Nanobody designs against a Cystobacterineae GATA-type domain-containing protein

Target, the GATA-type domain-containing protein: MPIDAYDDDDVREKDRSGRGPTDFDCPSCNANNPTESPLKDRDEVLCNYCGSHYQVRMSDEGRVKFREL

Starting nanobody, numbered sequentially along its chain: QVQLVESGGGLVQPGGSLRLSCAASGSDIAYSNNGWYRQAPGKQRELVAHINIYGILYYADSVKGRFTISRDNAKNTVYLQMNSLKPEDTAVYYCNERRRDYDDDDDYGGVYYYSWGQGTQVTVSS

Predicted structure:
């Protein structure tokens, strides 16, 4: 485990990533889509039902944004 | 802004049943997607059951035929009926709400506001 010592630069990524769910709801068709691993900020996801493609943006405020690609 | 309060967890013998409740305030569950997730020690949080605004259901393979998600819009409450419980169902169960946020920036195809409850412990032991 990298730590918050100055040699362990991963602390920012861990804090930023947080613990995401292992699924998403498509903002176009509202279908639930399981994912292989917890969602992370800047992940690219594809809705298996309507084919829409998004980049996920996550924030500390509980918002999950889907930028259409 | 949204509060989700889970209840109904506890200790039960294998083969038993529990009904979890997730009472929501600050939102109307009729306009949200809702789910139940669980996390056992040392494991990732996993989706157990999900219901979207259209009433379309999803269940993890490990709980199909044993668990039922439902909601009562008049009580603003989501339920998880858990039957035929097994020791491997032991976990903290969380409810989750996902609401579309139409007030966000113009460049996104969609924004959801995720809210989580604090969790309720379910323990299945012989």

All structures and effects described here are computed predictions for the binding interface, not measurements.

Design 1. The mutation p.Gly109Val changes a CDR3 glycine whose backbone hydrogen-bonds to that of target Phe66. In the model, it appears to enhance binding. Valine keeps the bond and adds contact with target Pro27, Tyr54 and Phe66, probably covering a hydrophobic patch that glycine leaves bare. Although some contacts with target Arg63 lapse, this becomes the baseline.

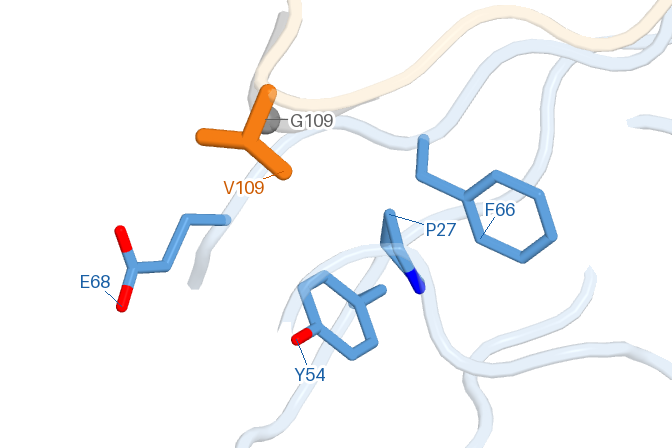
The p.Gly109Val site with target Pro27, Tyr54, Phe66 and Glu68; close-ups show the old side chain in gray, the new in orange and target residues in blue. These views use one predicted model apiece and draw its polar contacts as dashes; the description keeps to bonds found in a majority of the models.

Design 2. In CDR3, p.Val111Tyr replaces a valine resting against target Lys65. With this mutation, predicted binding goes down, and the baseline stands. The complex cannot be placed reliably, so poor accommodation of the larger ring is only a guess.

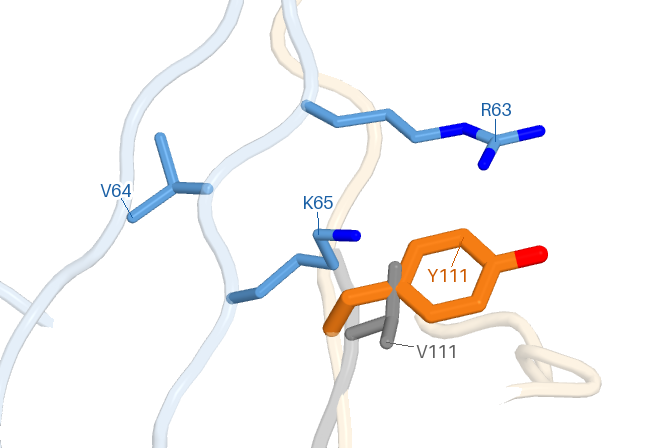
The p.Val111Tyr site with target Arg63, Val64 and Lys65.

Design 3. The mutation p.Ile53Phe alters a CDR2 residue that only grazes target Asn30. For predicted binding it is neutral, and it is not kept. Phenylalanine is just as peripheral, suggesting that this side chain contributes little.

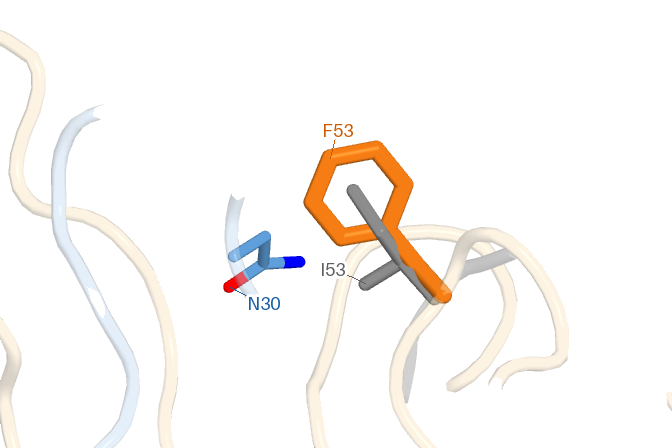
The p.Ile53Phe site with target Asn30.

Design 4. Next, p.Tyr112Phe removes the hydroxyl from a CDR3 residue that lies against target Pro27 and Phe66, hydrogen-bonds to Asn30 and pairs its backbone with Val64. The modeled change appears to strengthen binding and joins the baseline. Only the Asn30 bond is lost here, while binder Val111 regains contact with target Arg63. The hydroxyl may cost more to bury in this largely nonpolar site than its bond repays.

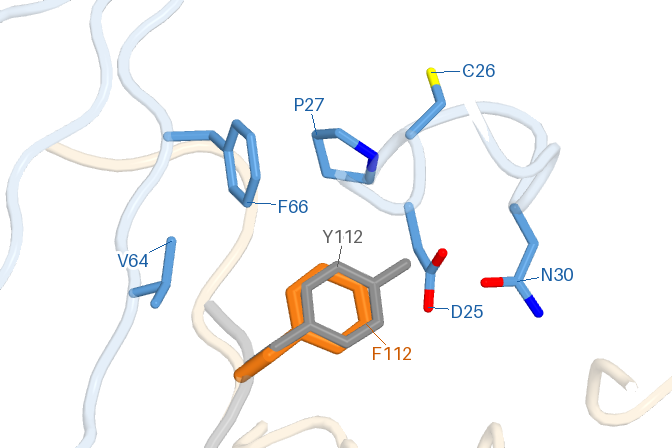
The p.Tyr112Phe site, with the old binder laid onto the new pose, beside target Asp25, Pro27, Asn30, Val64 and Phe66.

Design 5. At the same position, p.Phe112Met replaces the ring that meets target Pro27 and Phe66. Predicted binding falls, so phenylalanine stays. Methionine retains the backbone pairing but leans toward target Asp25 and Val64, leaving Pro27 and Phe66. The site seems to need a flat aromatic face, beyond hydrophobicity alone.

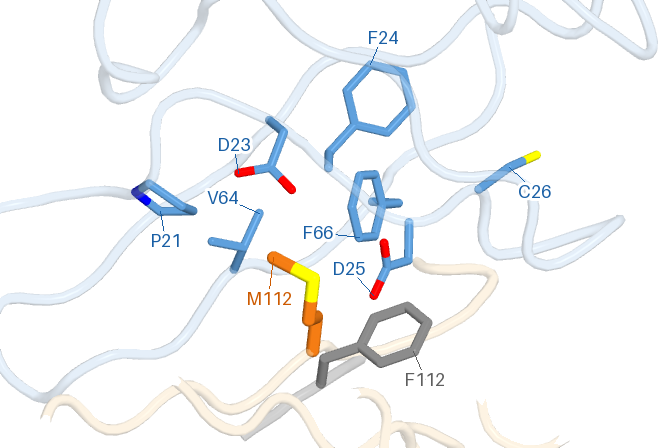
The p.Phe112Met site with target Asp25, Val64 and Phe66.

Design 6. In CDR2, p.His50Tyr replaces a histidine that hydrogen-bonds to target Asp25 and Asn32. The computed effect is detrimental, and the mutation is dropped. Tyrosine touches both but bonds only to Asp25, while binder Asn33 and Asn52 lose their bonds to target Asn30. The longer side chain probably disturbs this polar network.

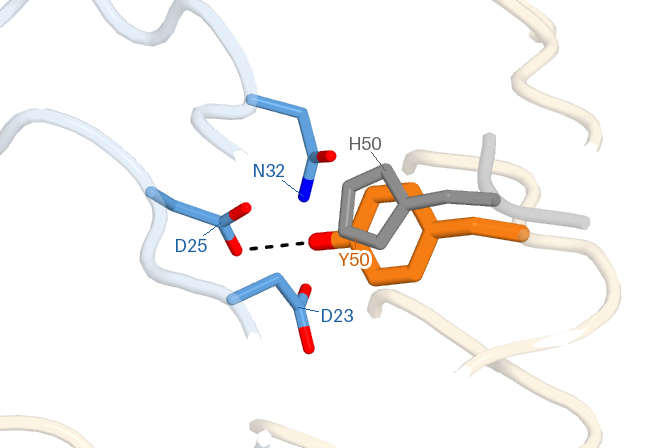
The p.His50Tyr site with target Asp23, Asp25 and Asn32.

Design 7. The mutation p.Val111Trp enlarges the valine now lying against target Arg63 and Lys65. It appears to impair modeled binding severely and is discarded. Tryptophan touches the same residues, but the binder loses the bond from His50 to target Asn32 and the salt bridge from Asp101 to target Arg63. Taken with tyrosine, this suggests that bulky rings here unsettle the fit.

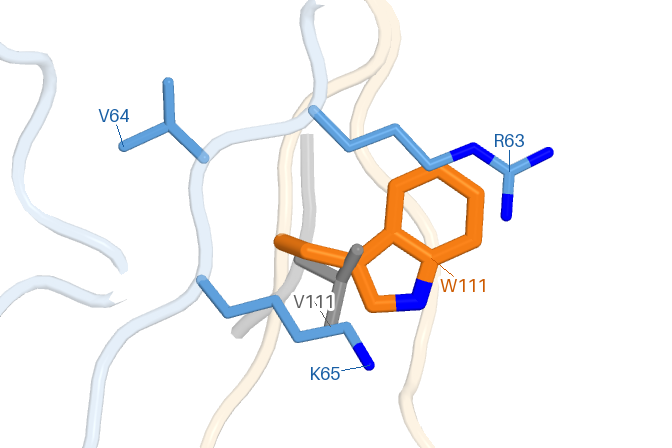
The p.Val111Trp site with target Arg63, Val64 and Lys65.

Design 8. In CDR3, p.Arg98Asp reverses the charge of a residue forming salt bridges with target Asp23 and Asp25. Predicted binding drops sharply, and arginine stays. No dependable arrangement emerges, but a carboxylate facing these aspartates would plausibly turn attraction into repulsion.

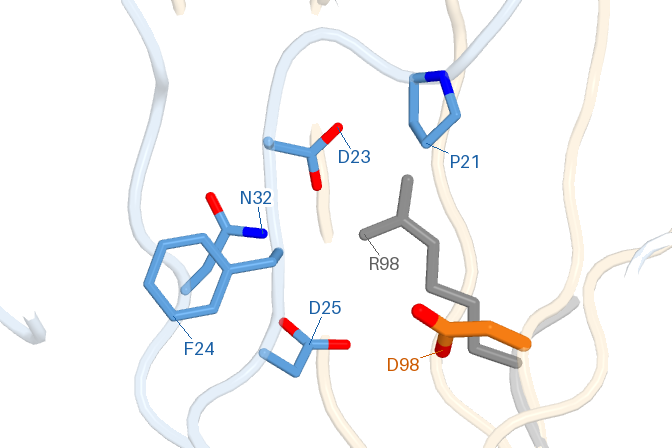
The p.Arg98Asp site with target Asp23, Asp25 and Asn32.

Design 9. The pair p.Tyr54Trp/p.Arg98Lys changes the binder's CDR2 tyrosine against target Asn30 and the arginine bridging target Asp23 and Asp25. For predicted binding the pair is detrimental, and neither is kept. Tryptophan still meets Asn30, while lysine bridges Asp23 but merely touches Asp25. Lysine may lack the span of arginine's broad charged group, though the two effects cannot be separated.

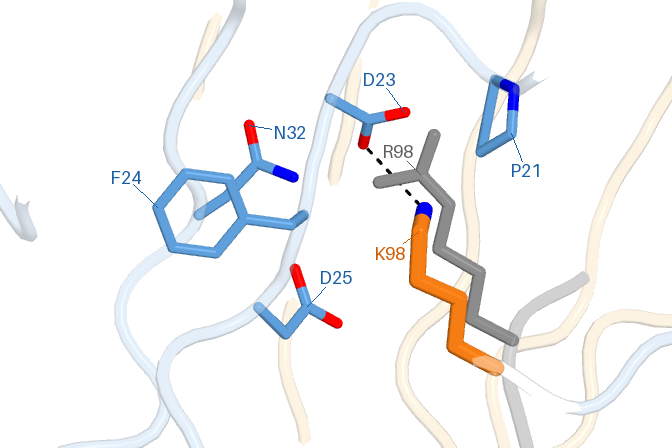
The p.Arg98Lys site with target Asp23, Asp25 and Asn32.

Design 10. In p.Asn33Asp/p.Gly110Glu, the CDR1 asparagine that hydrogen-bonds to target Asp25 and Asn30 changes along with a CDR3 glycine whose backbone pairs with target Phe66. The pair appears to weaken modeled binding greatly and is dropped. The docking is too uncertain to read. Repulsion from Asp25 or crowding at binder position 110 could each contribute.

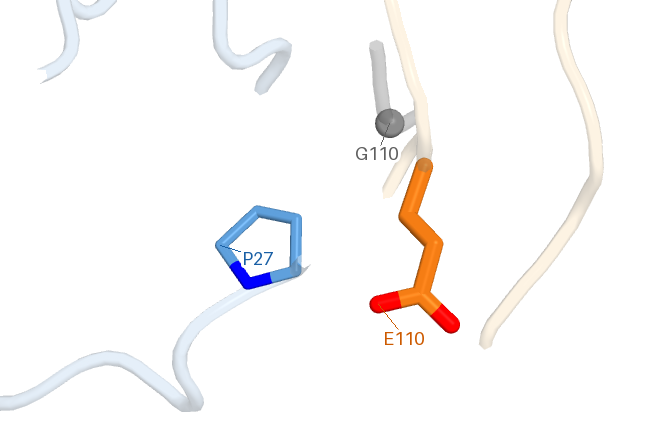
The p.Gly110Glu site with target Pro27.

Design 11. The mutation p.Tyr113Phe trims a CDR3 tyrosine lying against target Arg63. Predicted binding stays put, as does the baseline. Phenylalanine makes the same contact, so the hydroxyl seems dispensable.

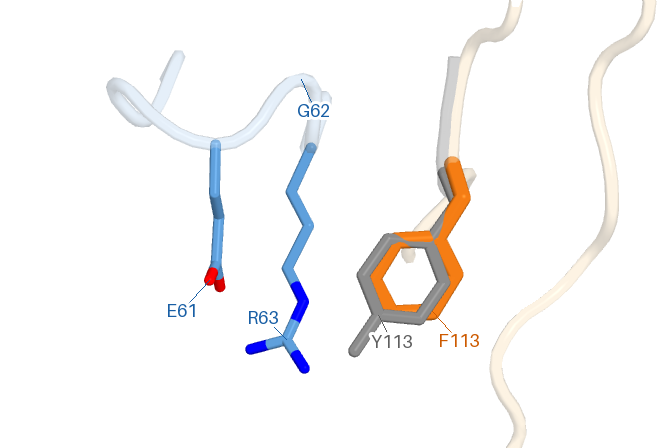
The p.Tyr113Phe site with target Glu61, Gly62 and Arg63.

Design 12. On its own, p.Gly110Met adds a side chain to the glycine paired with target Phe66. This is predicted to be detrimental, and glycine stays. Methionine keeps the backbone bond and reaches target Pro27, but binder Val109 loses that proline and binder Asp101 loses its bridge to target Arg63. The new side chain may displace contacts more useful than its own.

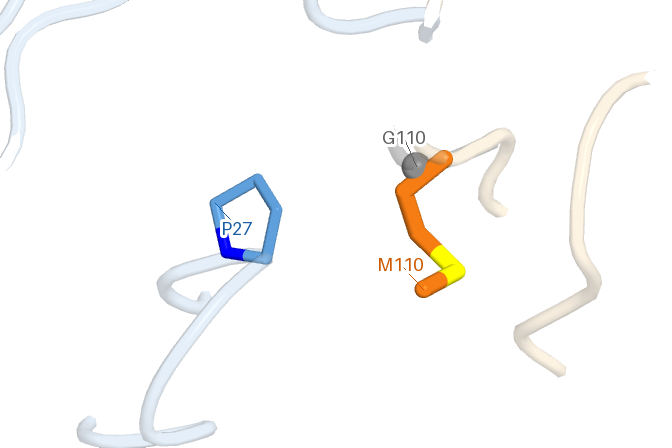
The p.Gly110Met site with target Pro27.

Design 13. With p.Arg98Tyr, an uncharged ring replaces the arginine bridging target Asp23 and Asp25. Modeled binding appears heavily impaired, and the baseline holds. There is no trustworthy complex to inspect, but a large loss without any added negative charge suggests that the positive charge itself matters.

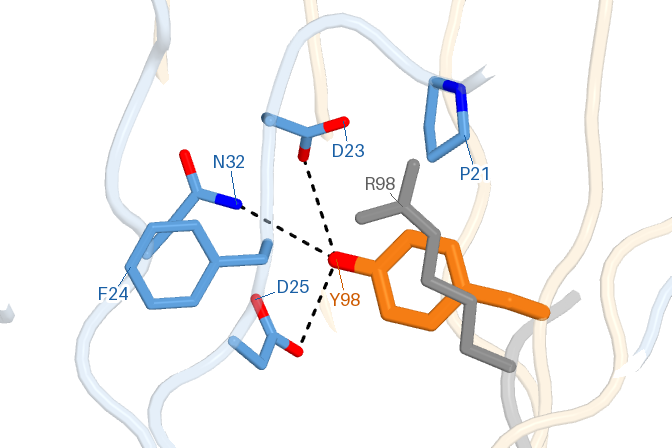
The p.Arg98Tyr site with target Asp23, Asp25 and Asn32.

Design 14. The mutation p.Tyr54Phe removes the hydroxyl from the binder's CDR2 ring against target Asn30. Predicted binding holds roughly level, and tyrosine is retained. The contact persists, so the ring probably supplies whatever this position offers.

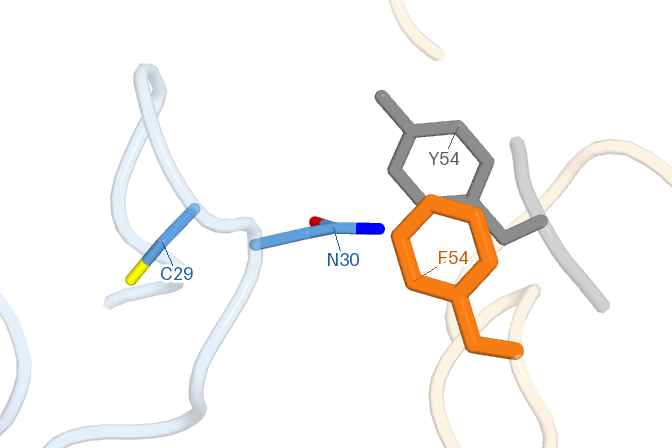
The binder's p.Tyr54Phe site with target Cys29 and Asn30.

Design 15. In CDR3, p.Tyr114Arg replaces a ring that contacts target Pro21 and Val64 while its backbone bonds to Gly62. The computed effect is strongly detrimental, and the mutation is discarded. Arginine keeps Gly62 and Val64 and gains a salt bridge with target Glu13, but leaves Pro21; binder His50 also loses its bond to target Asn32. A probably exposed salt bridge seems a poor trade for the ring's nonpolar contact.

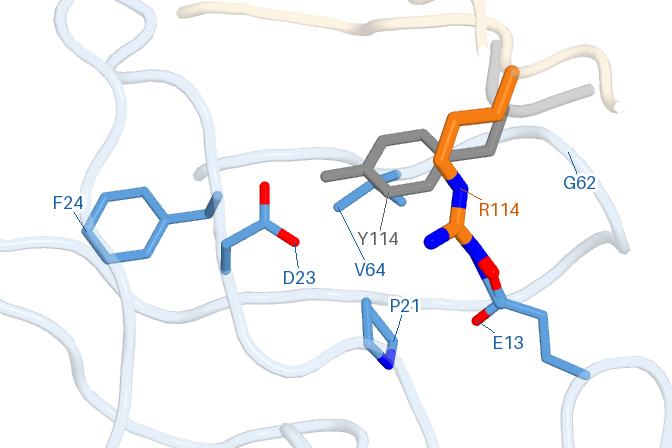
The p.Tyr114Arg site with target Glu13, Pro21, Gly62 and Val64.

Design 16. The mutation p.Gly110Pro constrains the backbone where it bonds to target Phe66. It appears to reduce modeled binding drastically and is not kept. Proline touches target Pro27, but the Phe66 bond disappears, as do the contacts lost with methionine. Lacking an amide hydrogen, proline probably adds broken strand pairing to the cost of a side chain here.

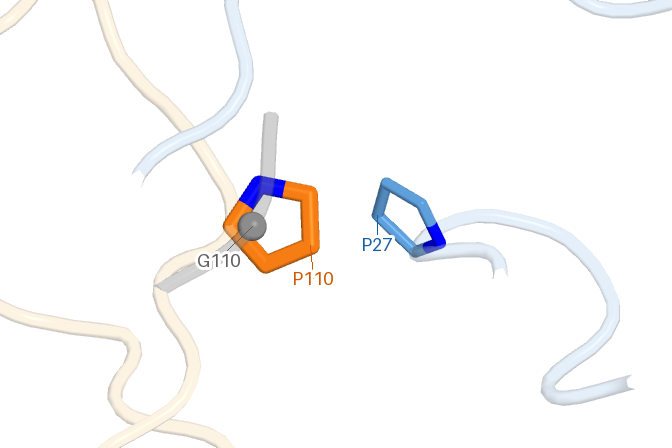
The p.Gly110Pro site with target Pro27.

Design 17. The pair p.Asn33Leu/p.Tyr114Glu replaces the asparagine bonded to target Asp25 and Asn30 and the ring against target Pro21 and Val64. Predicted binding goes far down, leaving the baseline unchanged. The model settles on no reliable placement. Leucine's side chain cannot hydrogen-bond and glutamate brings charge to a nonpolar contact, so either could be responsible.

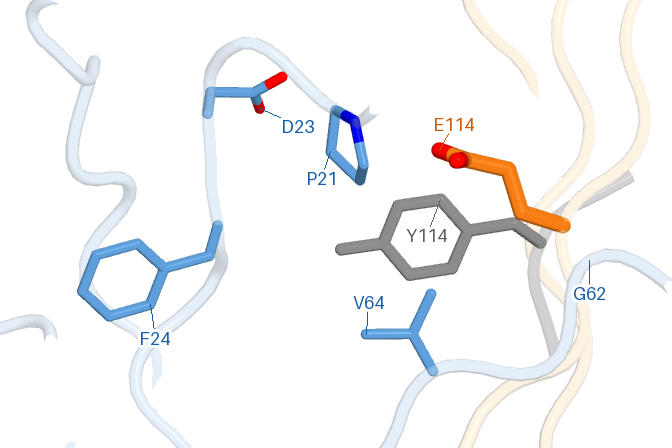
The p.Tyr114Glu site with target Pro21, Gly62 and Val64.

Design 18. The pair p.Asn34His/p.Tyr113Ile changes a CDR1 residue with no consistent target contact and the tyrosine against target Arg63. For predicted binding it is beneficial, and both mutations enter the baseline. Histidine likewise makes no lasting contact, isoleucine still meets Arg63, and binder Val109 loses target Pro27. The contacts do not explain the gain, and neither mutation can be credited alone.

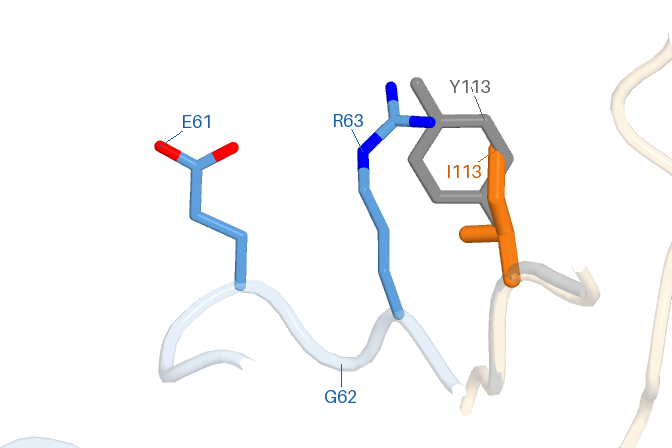
The p.Tyr113Ile site with target Glu61, Gly62 and Arg63.

The best design is this last baseline, p.Asn34His/p.Gly109Val/p.Tyr112Phe/p.Tyr113Ile. It is predicted to bind far better than the starting nanobody, with moderate confidence in the modeled interface.

Final sequence: QVQLVESGGGLVQPGGSLRLSCAASGSDIAYSNHGWYRQAPGKQRELVAHINIYGILYYADSVKGRFTISRDNAKNTVYLQMNSLKPEDTAVYYCNERRRDYDDDDDYVGVFIYSWGQGTQVTVSS

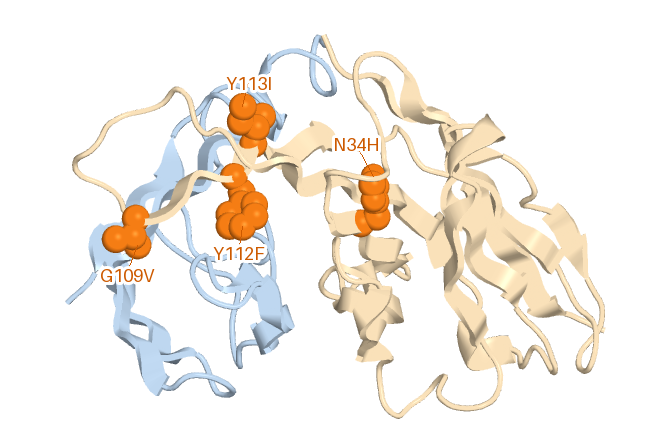
The final complex, with the target in pale blue, the binder in pale orange and side chains that differ from the start as orange spheres.

The predictions favor a binder whose CDR3 backbone pairs with target Gly62, Val64 and Phe66. Along that stretch, they favor valine at binder position 109 against target Tyr54 and Phe66, glycine at 110, a compact valine at 111, phenylalanine at 112 against target Pro27 and Phe66, and tyrosine at 114 against target Pro21 and Val64. Binder position 113 is more permissive, with isoleucine favored in combination with His34.

On the polar side, the models favor binder Arg98 facing target Asp23 and Asp25, and His50 bonding to target Asp25 and Asn32. Binder Asn33 also looks worth keeping, although it is only ever changed in pairs. The conservative swaps at binder positions 53 and 54 make little predicted difference.

The predictions argue against removing the positive charge at binder position 98, enlarging 50, adding a side chain at 110 (especially proline), placing bulky rings at 111, losing the ring at 112 or putting a charge at 114.